Antibody recognition of the TBC1D9 GRAM domain

The target is the GRAM domain of human TBC1 domain family member 9. Its site combines strands bearing hydrophobic side chains, a loop rich in lysine, and a short helical segment. The binder is an antibody Fv. All structures and binding effects described here, however plausible, are computed predictions rather than measurements.

Target sequence: VKFHRLFGMPEEEKLVNYYSCSYWKGKVPRQGWMYLSINHLCFYSFLMGREAKLVIRWVDITQLEKNA

Starting design: VH: EVQLVESGGGLVQPGGSLRLSCAASGFSLLLSAYNWVRQAPGKGLEWVGEIEILGKDETTHYAESVKGRFTISRDDSKNSLYLQMNSLKTEDTAVYYCARIPLFKMHDDDDNGGMFPWGQGTTVTVSS VL: DIVMTQTPLSLSVTPGQPASISCKSSQSLLYNDVYTYLNWVLQKPGQSPQRLIYEASNRFSGVPDRFSGSGSGTDFTLKISRVEAEDVGVYYCMQYFDDYTFGQGTKLEIK

Structure prediction before any mutation:
């Protein structure tokens, strides 16, 4: 699956859902995709020659605000 | 219900220091930016600085007028942000607000770049 | 540094009449010919600021439809079609293209 290749995740890291979203690093929007897996929140964007890739473990988050 | 509550304002002499707090409730600090915005008596809103929080990682940046004197930090265990103000000047006298901006936006009608919530503000007076 | 200039700085309006506030930026706030990084914020007397308009023309949830925003690039306008007593306060435009800059504010009062 694209998620597992893109973030180097083992097959055991099941993808739960994914959403189109924008990420506002430094106030510049990065249109891309958010992936919610069992243990990680991940984001990927490749736009105008620039890549943004984030991997954040759920254990490093005390509460996640839901945006659907 | 989501809230930000500022505290720690008071009277301080020029050259002094003060630490403001911004306590979040109803949501976690993570995956958002938080801004300090101040308003001098009878004046408009002025941005002071921002902390962008991505789990364990954080990035801060500041208005030129406070750079080197003010520092934004966080305490995840208390779900709170801090504004450490050093070398205070009379022109720093203001009501200080904290406000949230989500870093991820999914739909146009939800969290579209607006500062929300805002706290009620805490007053800092720098005077001899 | 992006400078935001509002006009007028003060407005006195008869209830039921329209109001219009101008905001000009020193640089274009348009990104990729699509996104405009301009919000409007209202501060009612004795209250914290509250969000009003995003991306120049879109109302946040709960904002009455008598408020409308327009403009792109460097010139922006906030209009209130029929001013009500609850609309009293100071209106700020805010750019978020590069950090944040507020306009000077426009105080709206009822005649």
């Amino acid at each position: 699956v694209k998620f597992h290749r893109l973030f180097g995740m083992p097959e055991e890291e099941k993808l739960v859902n994914y959403y189109s979203c924008s990420y506002w690093k430094g106030k510049v929007p990065r249109q891309g995709w958010m992936y919610l897996s069992i243990n990680h929140l991940c984001f990927y964007s490749f736009l105008m020659g620039r890549e943004a890739k984030l991997v954040i473990r759920w254990v490093d988050i005390t509460q996640l605000e839901k945006n659907a | 219900e989501v809230q930000l509550v500022e505290s720690g304002g008071g009277l301080v002499q020029p050259g002094g220091s003060l630490r403001l707090s911004c306590a979040a409730s109803g949501f976690s600090l993570l995956l958002s930016a938080y801004n300090w915005v101040r308003q001098a008596p009878g004046k408009g809103l002025e941005w002071v600085g921002e902390i962008e929080i991505l789990g364990k990682d954080e990035t801060t940046h500041y208005a030129e007028s406070v750079k080197g004197r003010f520092t934004i930090s966080r305490d995840d265990s208390k779900n709170s942000l801090y504004l450490q103000m050093n070398s205070l000047k009379t022109e720093d006298t203001a009501v200080y607000y904290c406000a949230r901006i989500p870093l991820f936006k999914m739909h146009d009608d939800d969290d579209n770049g607006g500062m929300f919530p805002w706290g009620q503000g805490t007053t800092v007076t720098v005077s001899s | 540094d992006i400078v935001m200039t509002q006009t007028p700085l003060s407005l006195s309006v008869t209830p039921g009449q329209p109001a219009s506030i101008s905001c000009k930026s020193s640089q274009s706030l348009l990104y990729n010919d699509v996104y405009t990084y301009l919000n409007w914020v209202l501060q009612k007397p004795g209250q914290s600021p509250q969000r009003l308009i995003y991306e120049a023309s879109n109302r946040f949830s709960g904002v009455p439809d008598r408020f409308s925003g327009s403009g792109s690039g460097t010139d922006f306008t906030l209009k209130i079609s029929r001013v009500e007593a609850e609309d009293v306060g100071v209106y700020y435009c805010m750019q978020y293209f590069d950090d944040y800059t507020f306009g000077q504010g426009t105080k709206l009062e009822i005649k």

Numbering is sequential along each chain. Binder residues carry HC (heavy chain) or LC (light chain), and unprefixed residues belong to the target. Each variant is compared with the parent sequence, the best design so far.

1. Valine in place of HC Leu103, with asparagine in place of HC Asp111, probably compromises predicted affinity. In the parent sequence, HC Leu103 rests against Tyr23 and pairs its backbone with Trp24, while HC Asp111 makes no lasting contact. The variant cannot be placed reliably on the target, so blaming the shorter, branched valine is only an inference.

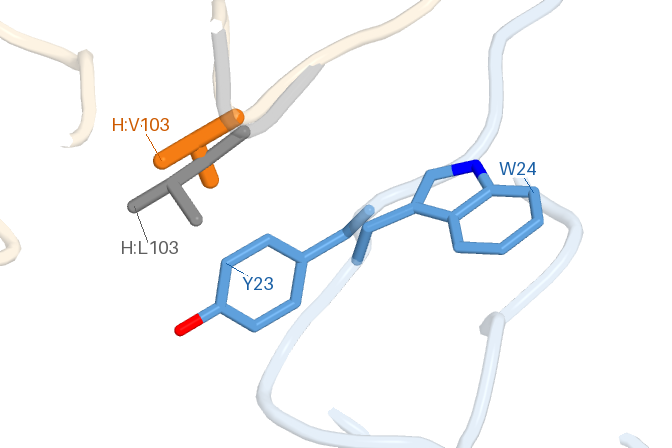
Valine in place of HC Leu103, with the old side chain gray, the new one orange, and target Tyr23 and Trp24 blue. Throughout, dashed lines are the polar contacts of just the one model drawn; a bond that most other predictions lack is treated as absent in the text.

2. Relative to the parent sequence, leucine in place of HC Gly26, histidine in place of HC Glu52 and tryptophan in place of HC Leu103 greatly weaken the predicted association. HC Glu52 and HC Leu103 originally hydrogen-bond to the target loop's backbone at Gly26 and Trp24. Bulky rings may disturb this fit, but no dependable binding geometry emerges.

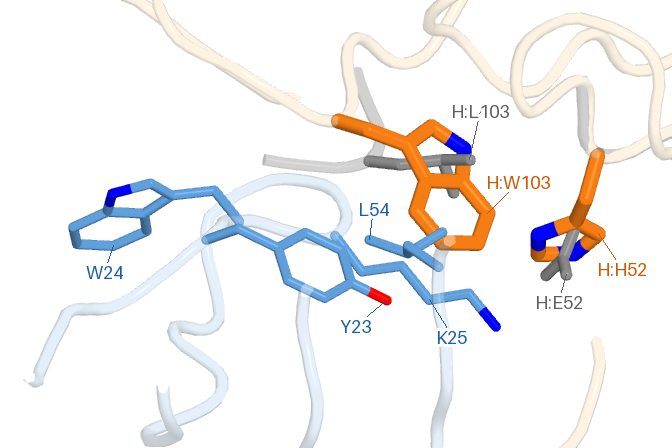
Tryptophan in place of HC Leu103 and histidine in place of HC Glu52, with Tyr23, Trp24 and Lys25, and the old binder overlaid on the new pose.

3. Threonine in place of LC Val34, leucine in place of LC Phe97 and glycine in place of LC Asp98 are predicted to be roughly binding-neutral. None of the original residues holds the target steadily, and the new leucine and glycine only graze the loop around Lys27. The edits are not kept.

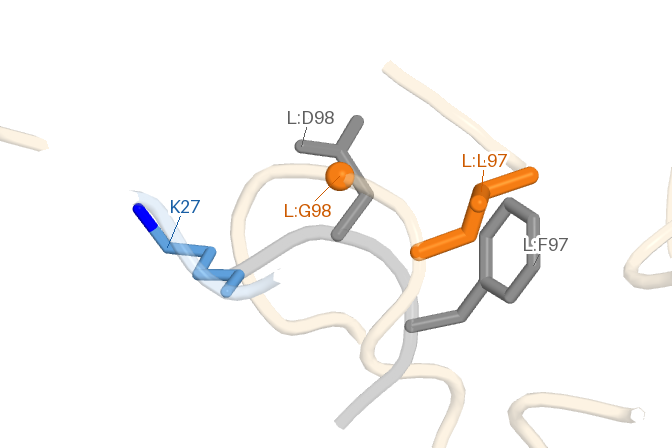
Leucine in place of LC Phe97 and glycine in place of LC Asp98, with Lys27.

4. With asparagine in place of HC His107 and phenylalanine in place of LC Tyr96, predicted affinity is higher. The histidine has no stable contact, whereas the asparagine pairs backbones with Ser20, hydrogen-bonds to Ser20 and Gln31, and lies against Ser20 and Cys21. A compact amide plausibly suits these polar strand residues. The LC ring meanwhile shifts from Trp24 to Lys27, so either edit may contribute. Both are carried forward.

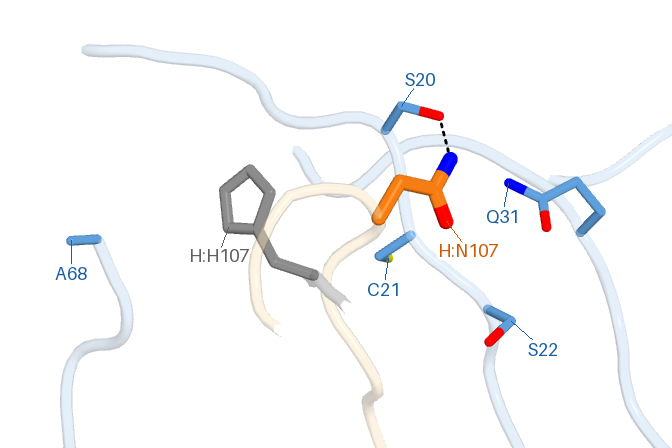
Asparagine in place of HC His107, with Ser20, Cys21, Ser22 and Gln31.

5. Asparagine in place of HC Leu30, phenylalanine in place of LC Tyr37 and glycine in place of LC Asp98 boost predicted affinity. HC Asn30 retains contact with Ile61 and adds a hydrogen bond to the Asp60 backbone. LC Phe37 stays on Trp24 but trades its Lys27 contacts, including a hydrogen bond, for Pro29, a natural partner for an aromatic ring. LC Gly98 merely brushes Lys27. All three are kept, with their shares unresolved.

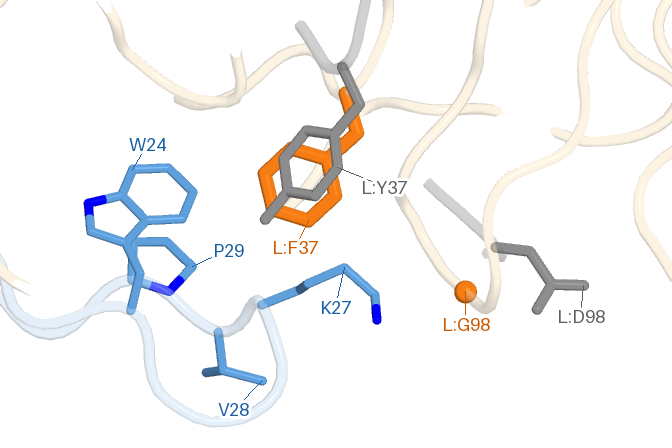
Phenylalanine in place of LC Tyr37 and glycine in place of LC Asp98, with Trp24, Lys27 and Pro29.

6. Asparagine in place of HC Asp108, aspartate in place of LC Asn32 and tyrosine in place of LC Phe97 probably weaken the modelled association. None of the new residues engages the target, and a faint contact with Met48 disappears. Lys27 switches its salt bridge from HC Glu50 to LC Asp99, but the contacts offer no clear cause.

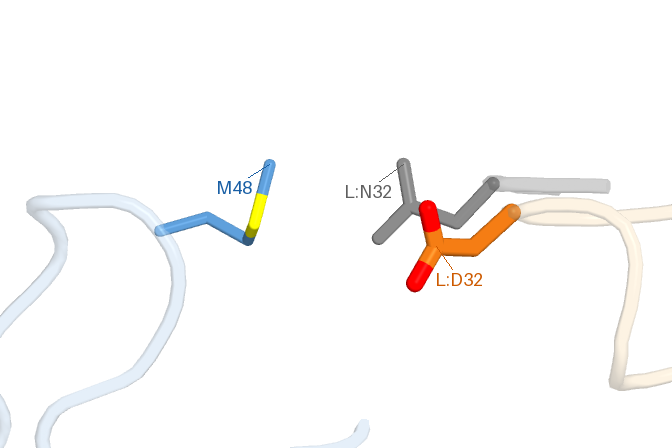
Aspartate in place of LC Asn32, with Met48.

7. Phenylalanine in place of HC Leu54, tryptophan in place of HC Leu103 and glutamine in place of HC Met106 are a large predicted loss for binding. In the parent sequence, HC Leu54 meets Tyr23, Lys25 and Ile56, and HC Met106 covers Tyr19 and Met34. Added bulk and polarity may spoil this packing, although the variant's placement is uncertain. HC Trp103 also appears in variant 2, but never alone.

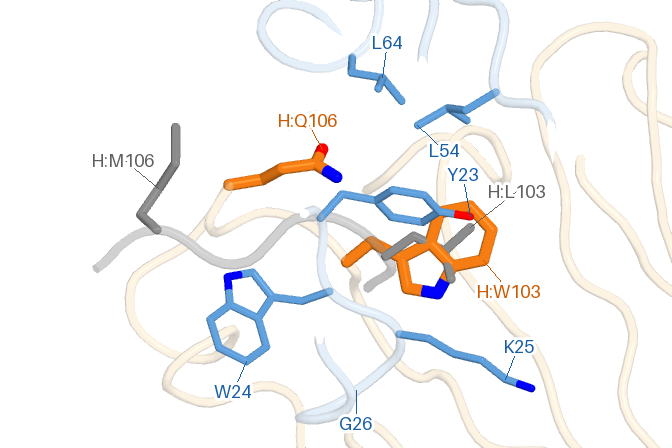
Tryptophan in place of HC Leu103 and glutamine in place of HC Met106, with Tyr23, Trp24 and target Leu54, and the old binder overlaid on the new pose.

8. With histidine in place of HC Ser28, isoleucine in place of HC Glu52 and tyrosine in place of HC Leu54, computed affinity is far lower. Isoleucine cannot reproduce the glutamate's salt bridge with Lys25 or its hydrogen bond to the target's Gly26 backbone. The tyrosine keeps Lys25 but loses Tyr23 and Ile56. A new hydrogen bond from HC His28 to Glu65 apparently fails to compensate.

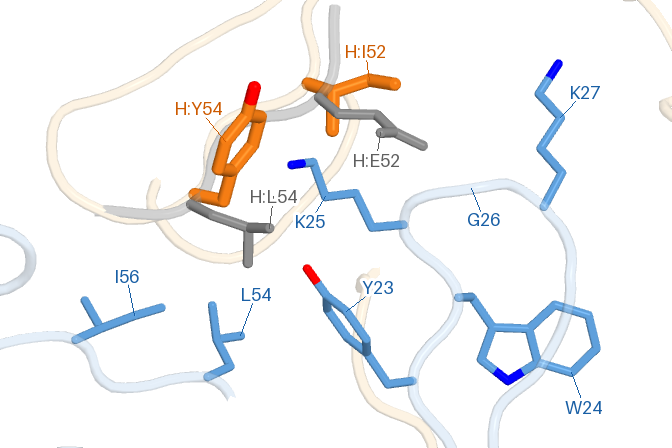
Tyrosine in place of HC Leu54 and isoleucine in place of HC Glu52, with target Tyr23, Lys25, Gly26 and Ile56.

9. Aspartate in place of both HC Asn112 and LC Asn32, with tyrosine in place of LC Phe37, largely spares predicted affinity. Neither aspartate makes a persistent contact. The tyrosine regains its hydrogen bond to the Lys27 backbone and gives up Pro29, possibly an even exchange. The parent sequence stands.

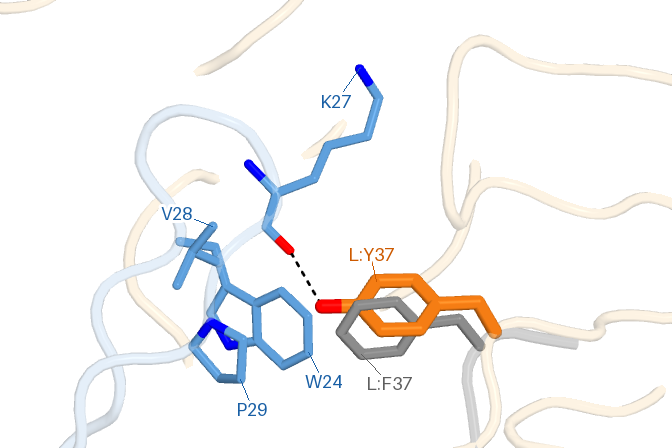
Tyrosine in place of LC Phe37, with Trp24, Lys27 and Pro29.

10. Relative to the parent sequence, valine in place of HC Ile101, aspartate in place of HC Asn112 and tyrosine in place of LC Phe97 strengthen the predicted association. None of these positions touches the target steadily, before or after. Elsewhere, Lys27 gains packing from LC Phe96 and loses its salt bridge with HC Glu50. The contacts do not explain the gain, which may reflect loop shape. All three edits are carried forward.

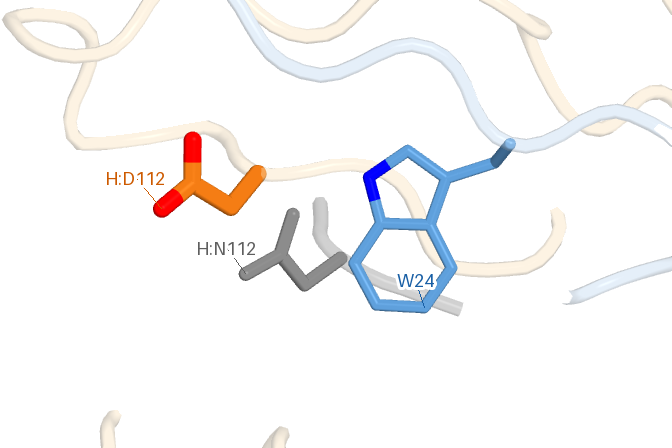
Aspartate in place of HC Asn112, with Trp24.

11. Proline in place of HC Asn107, with tyrosine in place of both LC Phe37 and LC Phe96, is a large loss for modelled binding. Proline, lacking both a backbone NH and a polar side chain, still touches Ser20 but forms none of the asparagine's hydrogen bonds. This is a likely cause, though the tyrosines also give up packing on Trp24, Pro29 and Lys27.

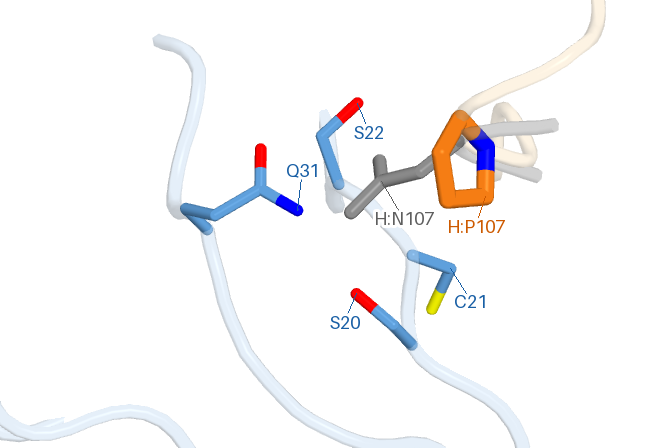
Proline in place of HC Asn107, with Ser20, Cys21, Ser22 and Gln31.

12. With tryptophan in place of HC Lys105 and aspartate in place of LC Phe96, expected affinity is far lower. The tryptophan preserves backbone pairing with Ser22 and contact with Trp24. The aspartate scarcely reaches Lys27, despite their opposite charges. Losing the ring against that lysine may matter, as may a looser hold of HC Asn107 on Ser20.

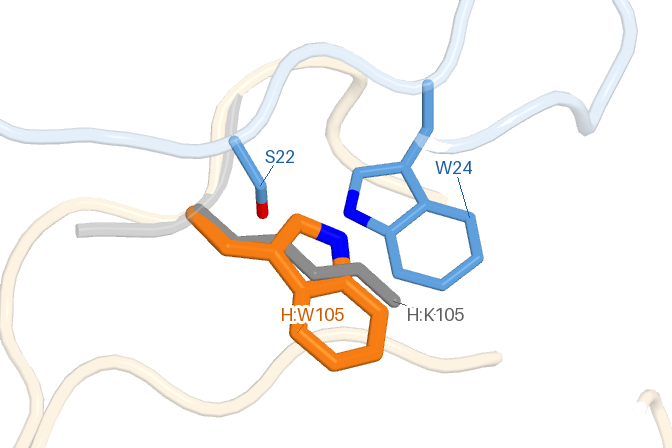
Tryptophan in place of HC Lys105, with Ser22 and Trp24.

13. Isoleucine in place of LC Tyr35 and glutamate in place of LC Gly98 compromise predicted affinity. Isoleucine still meets Trp24 and Pro29, while glutamate loses the glycine's slight touch on Lys27. The cost may be indirect, since HC Glu52, HC Leu54 and HC Thr59 each lose a contact with Lys25.

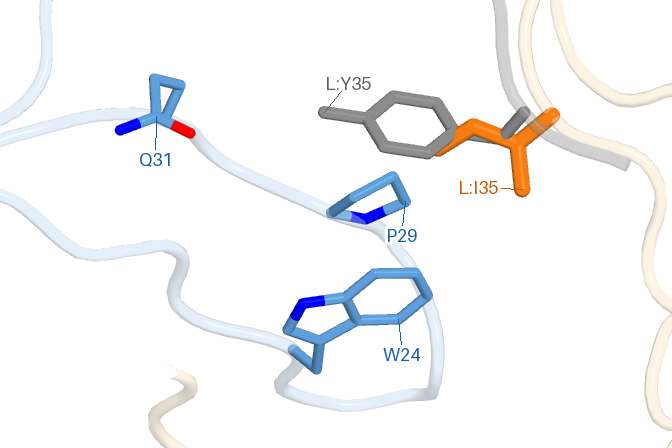
Isoleucine in place of LC Tyr35, with Trp24, Pro29 and Gln31.

14. Leucine in place of HC Asn30, alanine in place of HC Leu31 and arginine in place of HC Asn107 greatly weaken the computed association. The leucine forfeits the hydrogen bond to Asp60, and the alanine no longer reaches Ile61. Arginine keeps the backbone pairing and the bond to Gln31 but drops the additional hydrogen bond to Ser20. These losses plausibly add up.

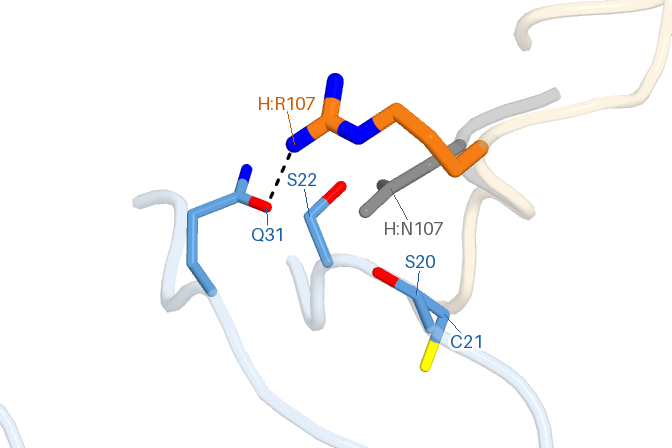
Arginine in place of HC Asn107, with Ser20, Cys21, Ser22 and Gln31.

The best design is variant 10, which also carries the edits of variants 4 and 5. Its interface is confidently modelled, and it is predicted to bind far better than the starting design.

Final design: VH: EVQLVESGGGLVQPGGSLRLSCAASGFSLNLSAYNWVRQAPGKGLEWVGEIEILGKDETTHYAESVKGRFTISRDDSKNSLYLQMNSLKTEDTAVYYCARVPLFKMNDDDDDGGMFPWGQGTTVTVSS VL: DIVMTQTPLSLSVTPGQPASISCKSSQSLLYNDVYTFLNWVLQKPGQSPQRLIYEASNRFSGVPDRFSGSGSGTDFTLKISRVEAEDVGVYYCMQFYGDYTFGQGTKLEIK

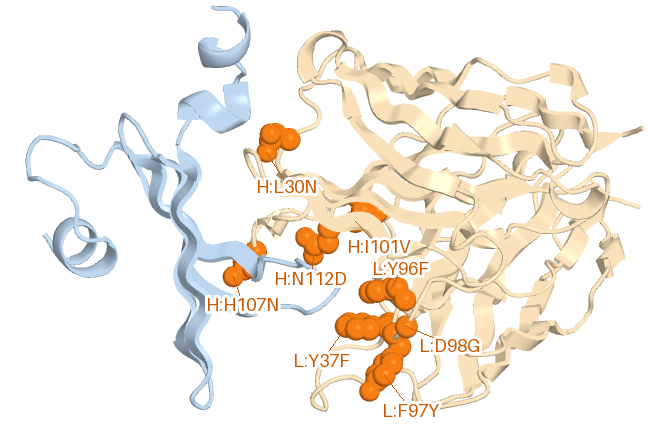
The final complex, with the target pale blue, the binder pale orange, and side chains that differ from the start as orange spheres.

The predictions favor an HC loop whose backbone pairs with Trp24, Ser22 and Ser20 through HC Leu103, HC Lys105 and HC Asn107, the last offering a small amide to Ser20 and Gln31. Hydrophobic HC Phe104, HC Met106 and HC Leu54 cover the patch around Tyr23, Met34 and Ile56. Acidic HC Glu52 meets Lys25, while polar HC Asn30 and aliphatic HC Leu31 hold Asp60 and Ile61. Aromatic rings suit the target loop, with LC Tyr35 and LC Phe37 on Trp24 and Pro29, and LC Phe96 and LC Tyr100 on Lys27.

Although no edit is tested alone, the predictions argue against tryptophan or probably valine at HC 103, proline or arginine at HC 107, aromatic bulk at HC 54, removing the acid at HC 52, and replacing the rings at LC 35 or LC 96.